Mutations in a Minibinder Directed at LolB

The surface covered by the binder was a stretch of β-sheet, with its bordering loops and the edge of a helix, on the outer-membrane lipoprotein LolB from Betaproteobacteria. The binder, a 64-residue protein, met this surface mainly through its second and third helices. All structures and binding outcomes described here were computed, and none was measured.

Target sequence: MRAVFAALLLAGCASLPPSSADRDGVGDFALEARFALRSERPGEPPAHASGRLSWTHAAGRDAILLSSPFGQGLAEITVDADGARLRSGDGSLRQARDPAALVREATGYALPLGELPAWLLGRTRVPGALSRDAQGRPASLREDGWTVRYTYDDPRPGALPAALTITRESELELRLRIEDWKTP

Starting binder sequence: MSLKEVFEFAEEAIENPTEDKIDKALFFLFFSLGSKEAKNSPENRKRIFELHSKLEAILKELQQ

This is the structural model for those sequences.
């Protein structure tokens, strides 16, 4: 009786601690990650780039900072209702109204920036695009010629991903290892 | 940064290597593949991949 009473008091008096953010309830977010990009185009040697990224997705706006593994800024991409901007480490600026066009022009690769915020959260509007693991969490997603594969460190059904591998066959692979999520 | 400036940065990183310089050079070379100078010139594309390969080899040596 004493142990049950003490457990009830703890649950009742302190309120349950705030839950870790559940993936399905996330709207705005920020994250810190290591990234690796690798080209896979036929007829060309493989090439890669790696570093760190910081992403804030909030208030109708995305801000993405790419930096070296040692923390020096290499590029910043911002997207909002007025368009997209890319600022390079030397201070040069490119702008476009269409973020997909900006990225393709600047990088030569069709990076999926428009879809990526939803894919980071395992979300899609395409029926049948998403497969789930035994815990009911997003395991893979295929959309628009892209394949996303998810890895989790946290066993909860509502866990946010710890890693993504995002691949367009015969073009590009992006690996993200997410070190920290922040959700309001 | 122009493709000429990218080549100069990469060549300097080959001559005076540090891991940070090499990581930056690999980043700049990778994203130069989207430039007009690279899209319109097989010679420029070949040079980008050659510099990239040299920098990868040096990076592997520094990490051993």
């Amino acid at each position: 009786m004493r142990a049950v009473f003490a457990a009830l008091l703890l649950a009742g008096c302190a309120s349950l601690p705030p839950s870790s953010a559940d993936r399905d309830g996330v709207g705005d977010f920020a994250l810190e990650a290591r990234f690796a990009l690798r080209s896979e185009r036929p007829g060309e040697p493989p090439a890669h780039a790696s570093g760190r990224l910081s992403w804030t997705h909030a208030a109708g706006r995305d801000a993405i900072l790419l930096s070296s593994p040692f923390g020096q800024g290499l590029a910043e991409i911002t997207v909002d209702a007025d368009g997209a901007r890319l600022r390079s480490g030397d201070g040069s600026l490119r702008q476009a109204r269409d973020p997909a066009a900006l990225v393709r022009e600047a990088t030569g690769y069709a990076l999926p920036l428009g879809e990526l915020p939803a894919w980071l959260l395992g979300r899609t509007r395409v029926p049948g695009a998403l497969s789930r693991d035994a815990q009911g969490r997003p395991a893979s997603l295929r959309e628009d010629g892209w394949t996303v594969r998810y890895t989790y460190d946290d066993p909860r059904p509502g866990a946010l991903p710890a890693a993504l591998t995002i691949t367009r066959e015969s073009e590009l692979e992006l690996r993200l290892r997410i070190e920290d999520w922040k959700t309001p | 940064m122009s493709l000429k400036e990218v080549f100069e940065f990469a060549e300097e990183a080959i001559e005076n290597p540090t891991e940070d310089k090499i990581d930056k050079a690999l980043f700049f070379l990778f994203f130069s593949l989207g430039s007009k100078e690279a899209k319109n010139s097989p010679e420029n594309r070949k040079r980008i991949f050659e510099l990239h390969s040299k920098l990868e080899a040096i990076l592997k040596e520094l990490q051993q």

Each design was made by mutating the running best, initially the starting binder, and was compared with it. Residues belong to the binder unless assigned to the target.

1. Leu33Phe with Arg45Gln left the predicted hold on the target far looser than that of the running best. Leu33, in the second helix, had only grazed target Tyr109. Arg45, in the third, had formed a salt bridge with target Glu44 while lying near the like-charged target Arg41. Neutral glutamine would remove both attraction and repulsion, but no reliable complex was obtained, and the two mutations could not be judged separately.

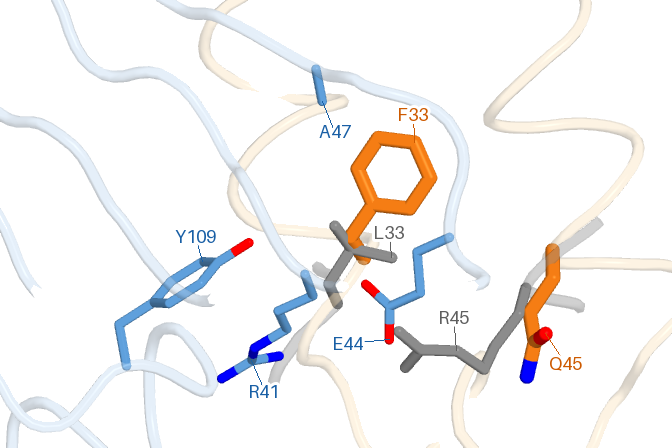
Leu33Phe and Arg45Gln near target Arg41, Glu44, Ala47 and Tyr109, with old side chains in gray, new ones in orange and target residues in blue. Each close-up shows one of several predicted models, with close polar atoms joined by dashes; the text follows the consensus of the predictions, so the two can differ.

2. Phe49His yielded a binder predicted to grip the target more firmly than the running best. In the third helix, Phe49 had rested against target Glu44, Pro45 and Ala47. Histidine gave up the Ala47 contact, kept the others and added a hydrogen bond to Glu44. A polar ring probably suited this charged loop better than a purely hydrophobic one. The mutation was carried forward.

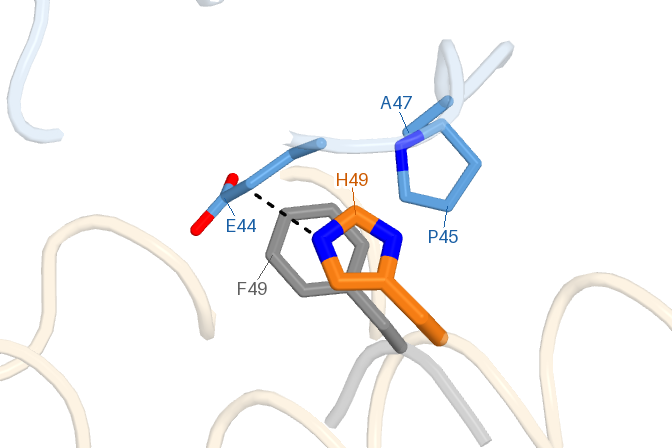
Phe49His beside target Glu44, Pro45 and Ala47.

3. Phe27Tyr with His49Asn was predicted to reduce binding sharply. Phe27, in the second helix, had occupied a hydrophobic patch formed by target Phe35, Ala49, Leu66 and Leu74, where a hydroxyl might lack a partner. Asparagine meanwhile removed the ring at position 49. The variant could not be placed with confidence, and either mutation may have been responsible.

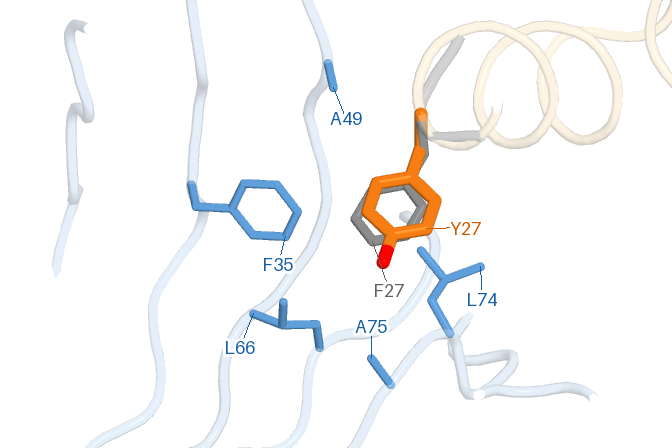
Phe27Tyr, laid onto the earlier design's pose, among target Phe35, Ala49, Leu66 and Leu74.

4. The modelled interaction of the His49Glu variant lost much strength against the running best. No dependable binding arrangement emerged. The mutation replaced a hydrogen-bonding partner of target Glu44 with a second carboxylate, so charge repulsion was a plausible cause, together with loss of the ring that had lain against target Pro45.

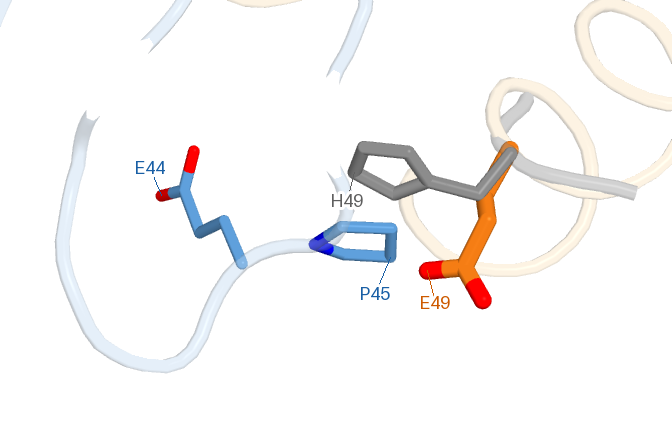
His49Glu next to target Glu44 and Pro45.

5. For Phe30Met, predicted affinity declined steeply from the running best. Phe30, in the second helix, had been enclosed by target Leu37, Arg38, Ser39, Ala47, His48, Ala49, Tyr109 and Leu172. The variant's position on the target was unresolved. Methionine is also hydrophobic, but its flexible chain probably could not substitute for a flat, rigid ring.

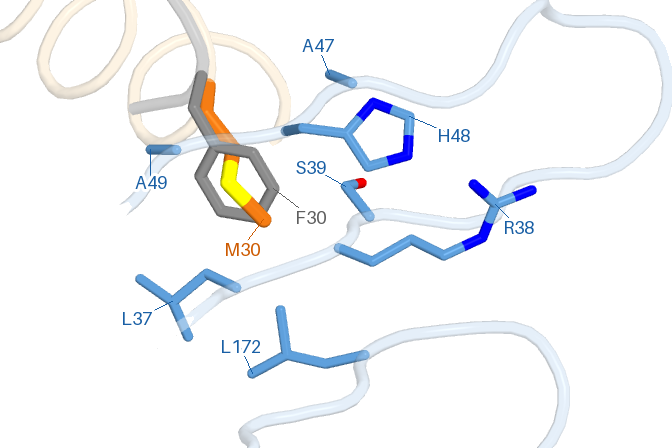
Phe30Met among target Leu37, Ser39, Ala47, His48, Ala49 and Leu172.

6. Against the running best, Phe30Tyr likely lost on binding, by a large computed margin. Tyrosine still lay against target Leu37, Ser39, Ala47, His48 and Ala49, and gained a hydrogen bond to Ser39, but it no longer reached target Arg38, Tyr109 or Leu172. Taken with the methionine result, this suggested a site closely fitted to phenylalanine, where a new hydrogen bond could not repay lost packing.

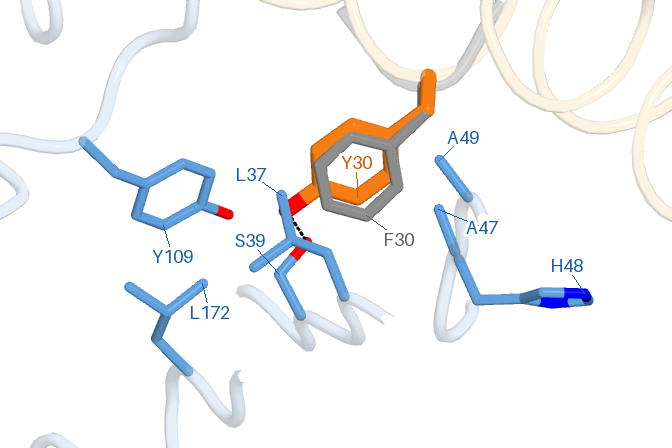
Phe30Tyr with target Leu37, Ser39, Ala47, Tyr109 and Leu172.

7. His49Lys with His52Ala left the modelled hold much looser than that of the running best. His52, in the third helix, had lain against target Ala47 and His48 and hydrogen-bonded to the latter's backbone, a bond that alanine's side chain cannot make. Lysine might in principle pair with target Glu44, but no credible complex was found. The effects of removing the two rings remained entangled.

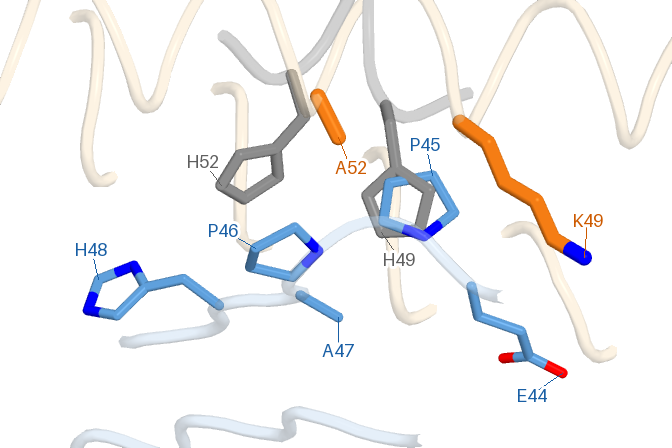
His49Lys and His52Ala along target Glu44, Pro45, Ala47 and His48.

8. His49Ile yielded a binder expected to grip far less firmly than the running best. Isoleucine preserved the contacts with target Glu44 and Pro45 but lost the hydrogen bond. Since the original phenylalanine had also lacked that bond, the size of the loss suggested that a flat ring mattered here as well as polarity.

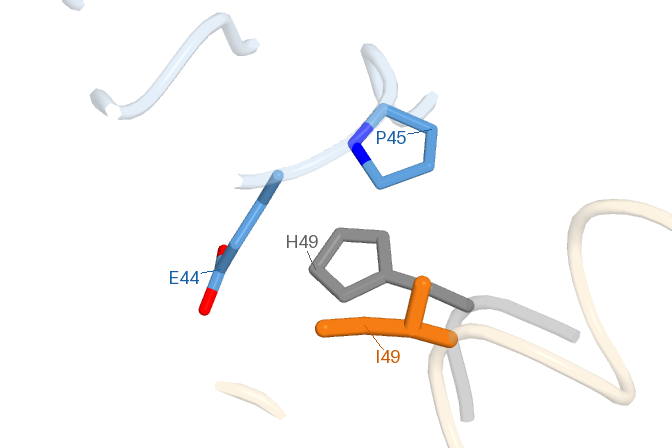
Position 49 as histidine and isoleucine (His49Ile), with target Glu44 and Pro45.

9. Phe31Trp was predicted to weaken binding greatly. Phe31, in the second helix, had sat between target Leu37 and Thr107. Tryptophan retained Thr107 and touched target Tyr109, but lost Leu37. The larger ring apparently could not settle against the sheet as phenylalanine had.

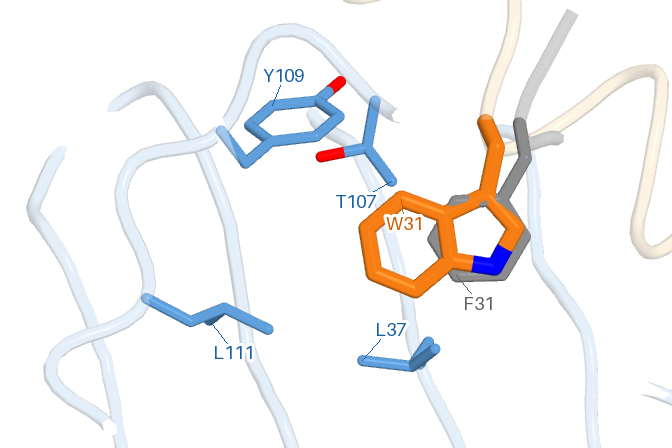
Phe31Trp near target Leu37, Thr107 and Tyr109.

10. The predicted interaction of the Asp20Lys and His49Asn variant fell far below the strength of the running best. Asp20, early in the second helix, had hydrogen-bonded to target Ser68 and rested on target Phe70. Lysine reversed its charge and cannot accept such a bond. However, the binding arrangement was uncertain and His49Asn had appeared in design 3 as well, so the cost of Asp20Lys itself was unknown.

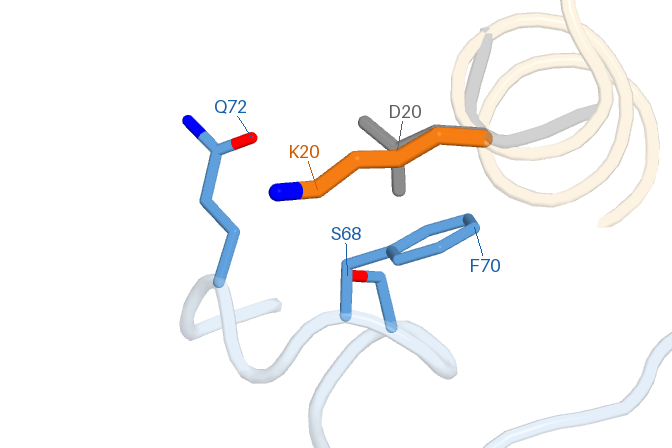
Asp20Lys, laid onto the earlier design's pose, near target Ser68, Phe70 and Gln72.

11. For Phe28Leu with Arg45Asp, computed affinity showed a large decline from the running best. Phe28, in the second helix, had contacted target Leu74, and leucine offered less surface for this. Aspartate replaced the salt-bridge partner of target Glu44 with a like charge, although it might have attracted target Arg41. Without a trustworthy complex, neither effect could be established.

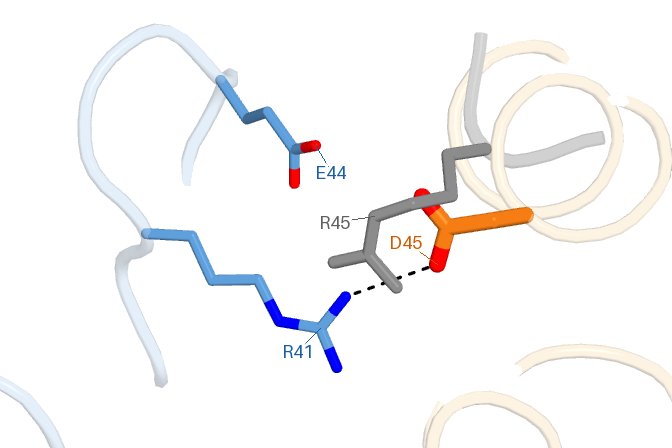
Arg45Asp with target Arg41 and Glu44.

12. Against the running best, Phe30Tyr with Phe31Tyr likely lost heavily on predicted binding. Both rings had packed against target Leu37, and each now carried a hydroxyl. No convincing placement was obtained. Phe30Tyr alone had already been costly, so this design said little about position 31.

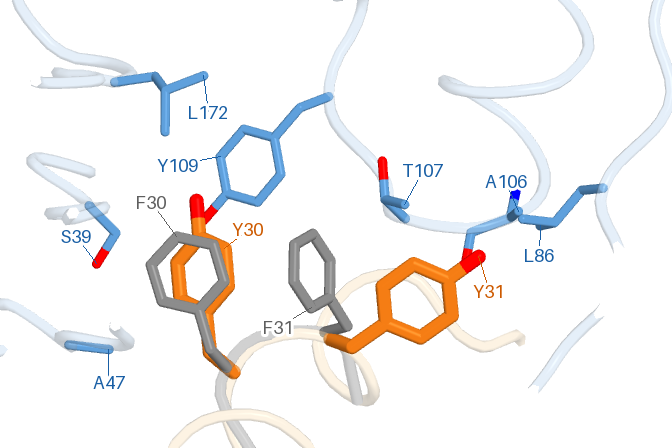
Phe30Tyr and Phe31Tyr, laid onto the earlier design's pose, near target Ser39, Ala47, Thr107 and Tyr109.

13. Phe31Tyr with Glu56Arg left the computed hold far looser than that of the running best. Tyrosine exchanged target Leu37 and Thr107 for contact with target Ala106 and a hydrogen bond to target Arg94. In the third helix, Glu56 had hydrogen-bonded to target His48, whereas arginine merely lay against it. The loss of Leu37 echoed the tryptophan variant, although either mutation could have contributed.

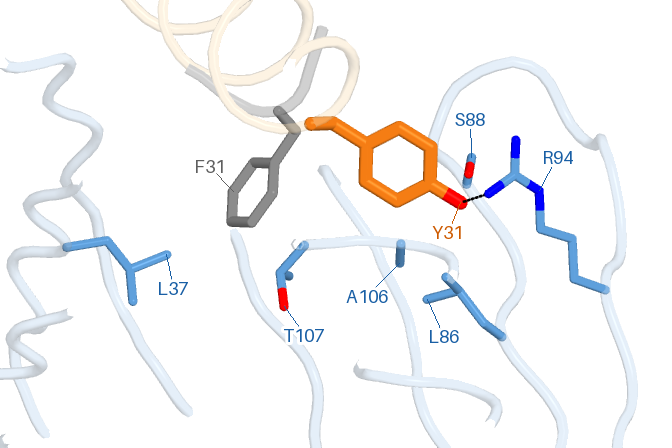
Phe31Tyr among target Leu37, Arg94, Ala106 and Thr107.

14. Phe31Gln with Glu56Asp yielded a binder predicted to grip much less firmly than the running best. Glutamine put a polar amide where a ring had met target Leu37 and Thr107, while aspartate shortened the acid that had bonded to target His48. The first was the larger chemical change, but the complex was too uncertain to show what either did.

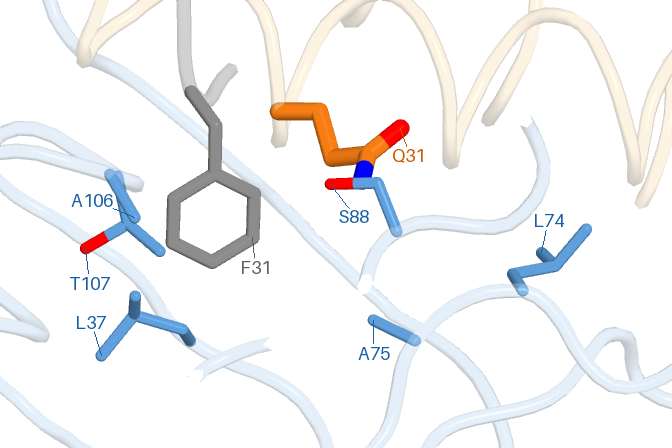
Phe31Gln near target Leu37, Ala106 and Thr107.

15. Lys24Phe with His49Ile was predicted to reduce binding substantially. Lys24, in the second helix, had lain against target Ser68 and Gln72 and hydrogen-bonded to Gln72, which a phenyl ring cannot do. No reliable complex formed in the model. Because His49Ile was damaging alone, the effect of Lys24Phe remained open.

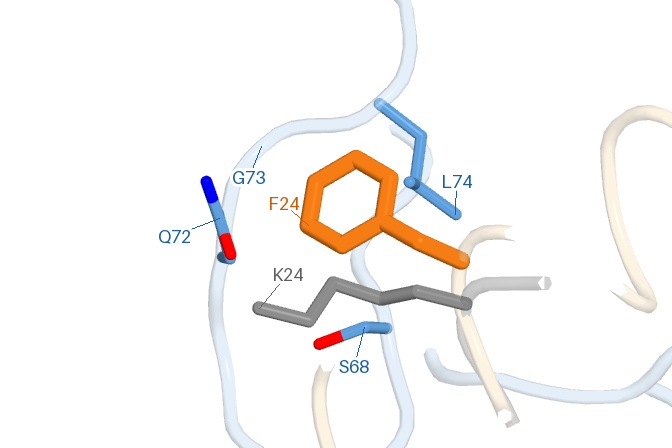
Lys24Phe beside target Ser68, Gln72 and Leu74.

16. The modelled interaction of the Asp23His and Glu56Asp variant gained greatly in strength over the running best. In the second helix, His23 lay against target Pro69 as Asp23 had, and Asp56 kept the hydrogen bond to target His48. These unchanged partners did not explain the gain. A ring may cover proline better, and a shorter acid may move less, but neither mutation was tested alone. Both were carried forward.

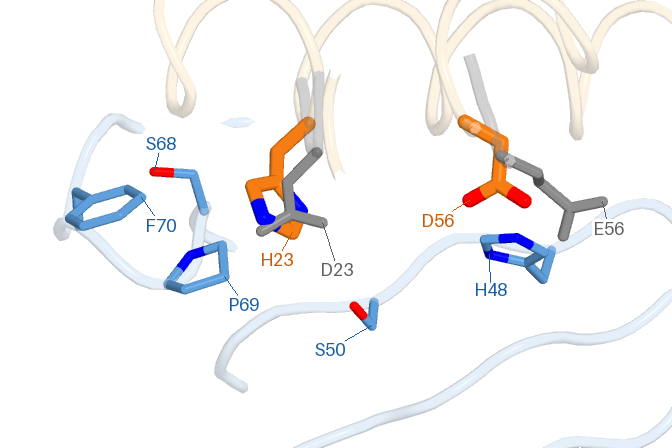
Asp23His and Glu56Asp with target His48, Pro69 and Phe70.

17. For Leu26Asn with Phe28Tyr, predicted affinity showed no real departure from the running best. In the second helix, asparagine only brushed target His48 and Ala49, as leucine had. Phe28 had no persistent target contact in this running best, and tyrosine merely skimmed target Gly89. Both positions were probably peripheral enough to tolerate added polarity. The mutations were not retained.

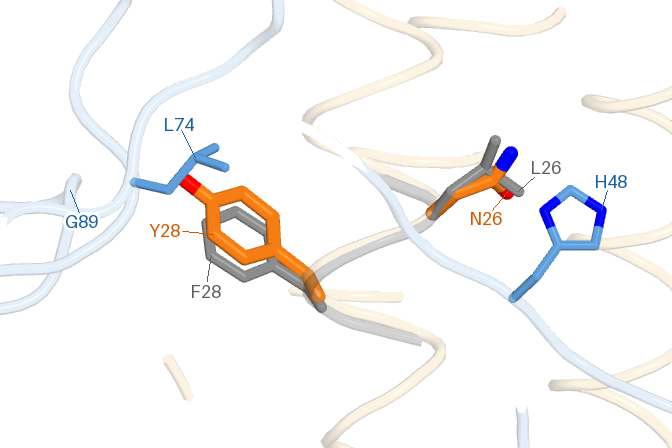
Leu26Asn and Phe28Tyr near target His48, Leu74 and Gly89.

The best design overall was design 16, which carried Asp23His, Phe49His and Glu56Asp. Its interface was modelled with confidence, and it was predicted to bind far better than the starting binder.

Final binder sequence: MSLKEVFEFAEEAIENPTEDKIHKALFFLFFSLGSKEAKNSPENRKRIHELHSKLDAILKELQQ

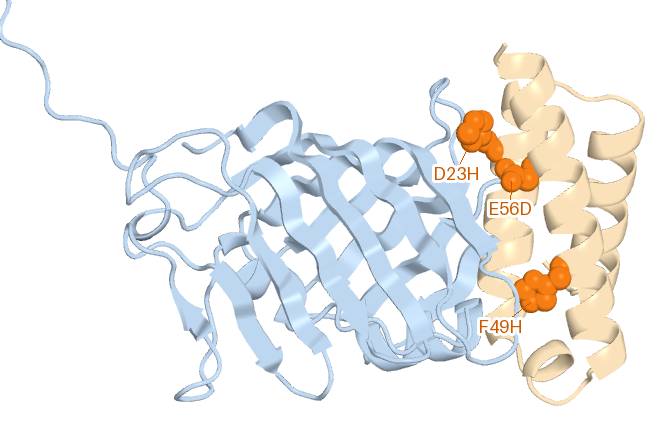
The final complex, with the target in pale blue, the binder in pale orange and side chains that differ from the start as orange spheres.

The predictions favored a hydrophobic centre of Phe27, Phe30 and Phe31, set against the target's sheet around Leu37, Ala49, Leu66 and Leu74. They disfavored methionine or tyrosine at position 30 and tryptophan at 31, so neither extra bulk nor an extra hydrogen bond appeared to replace a close fit. Position 27 was changed only in combination, which made its requirement less certain.

Around this centre, the predictions favored polar side chains matched to the target. The clearest was histidine at position 49, a ring able to hydrogen-bond to target Glu44, where an acid or a branched aliphatic residue was disfavored. His23 against target Pro69 and Asp56 bonded to target His48 were favored as a pair. Asp20, Lys24, Arg45 and His52 were retained against target Ser68, Gln72, Glu44 and His48, respectively, although their individual contributions were never isolated. Positions 26 and 28 appeared to leave the most room for variation.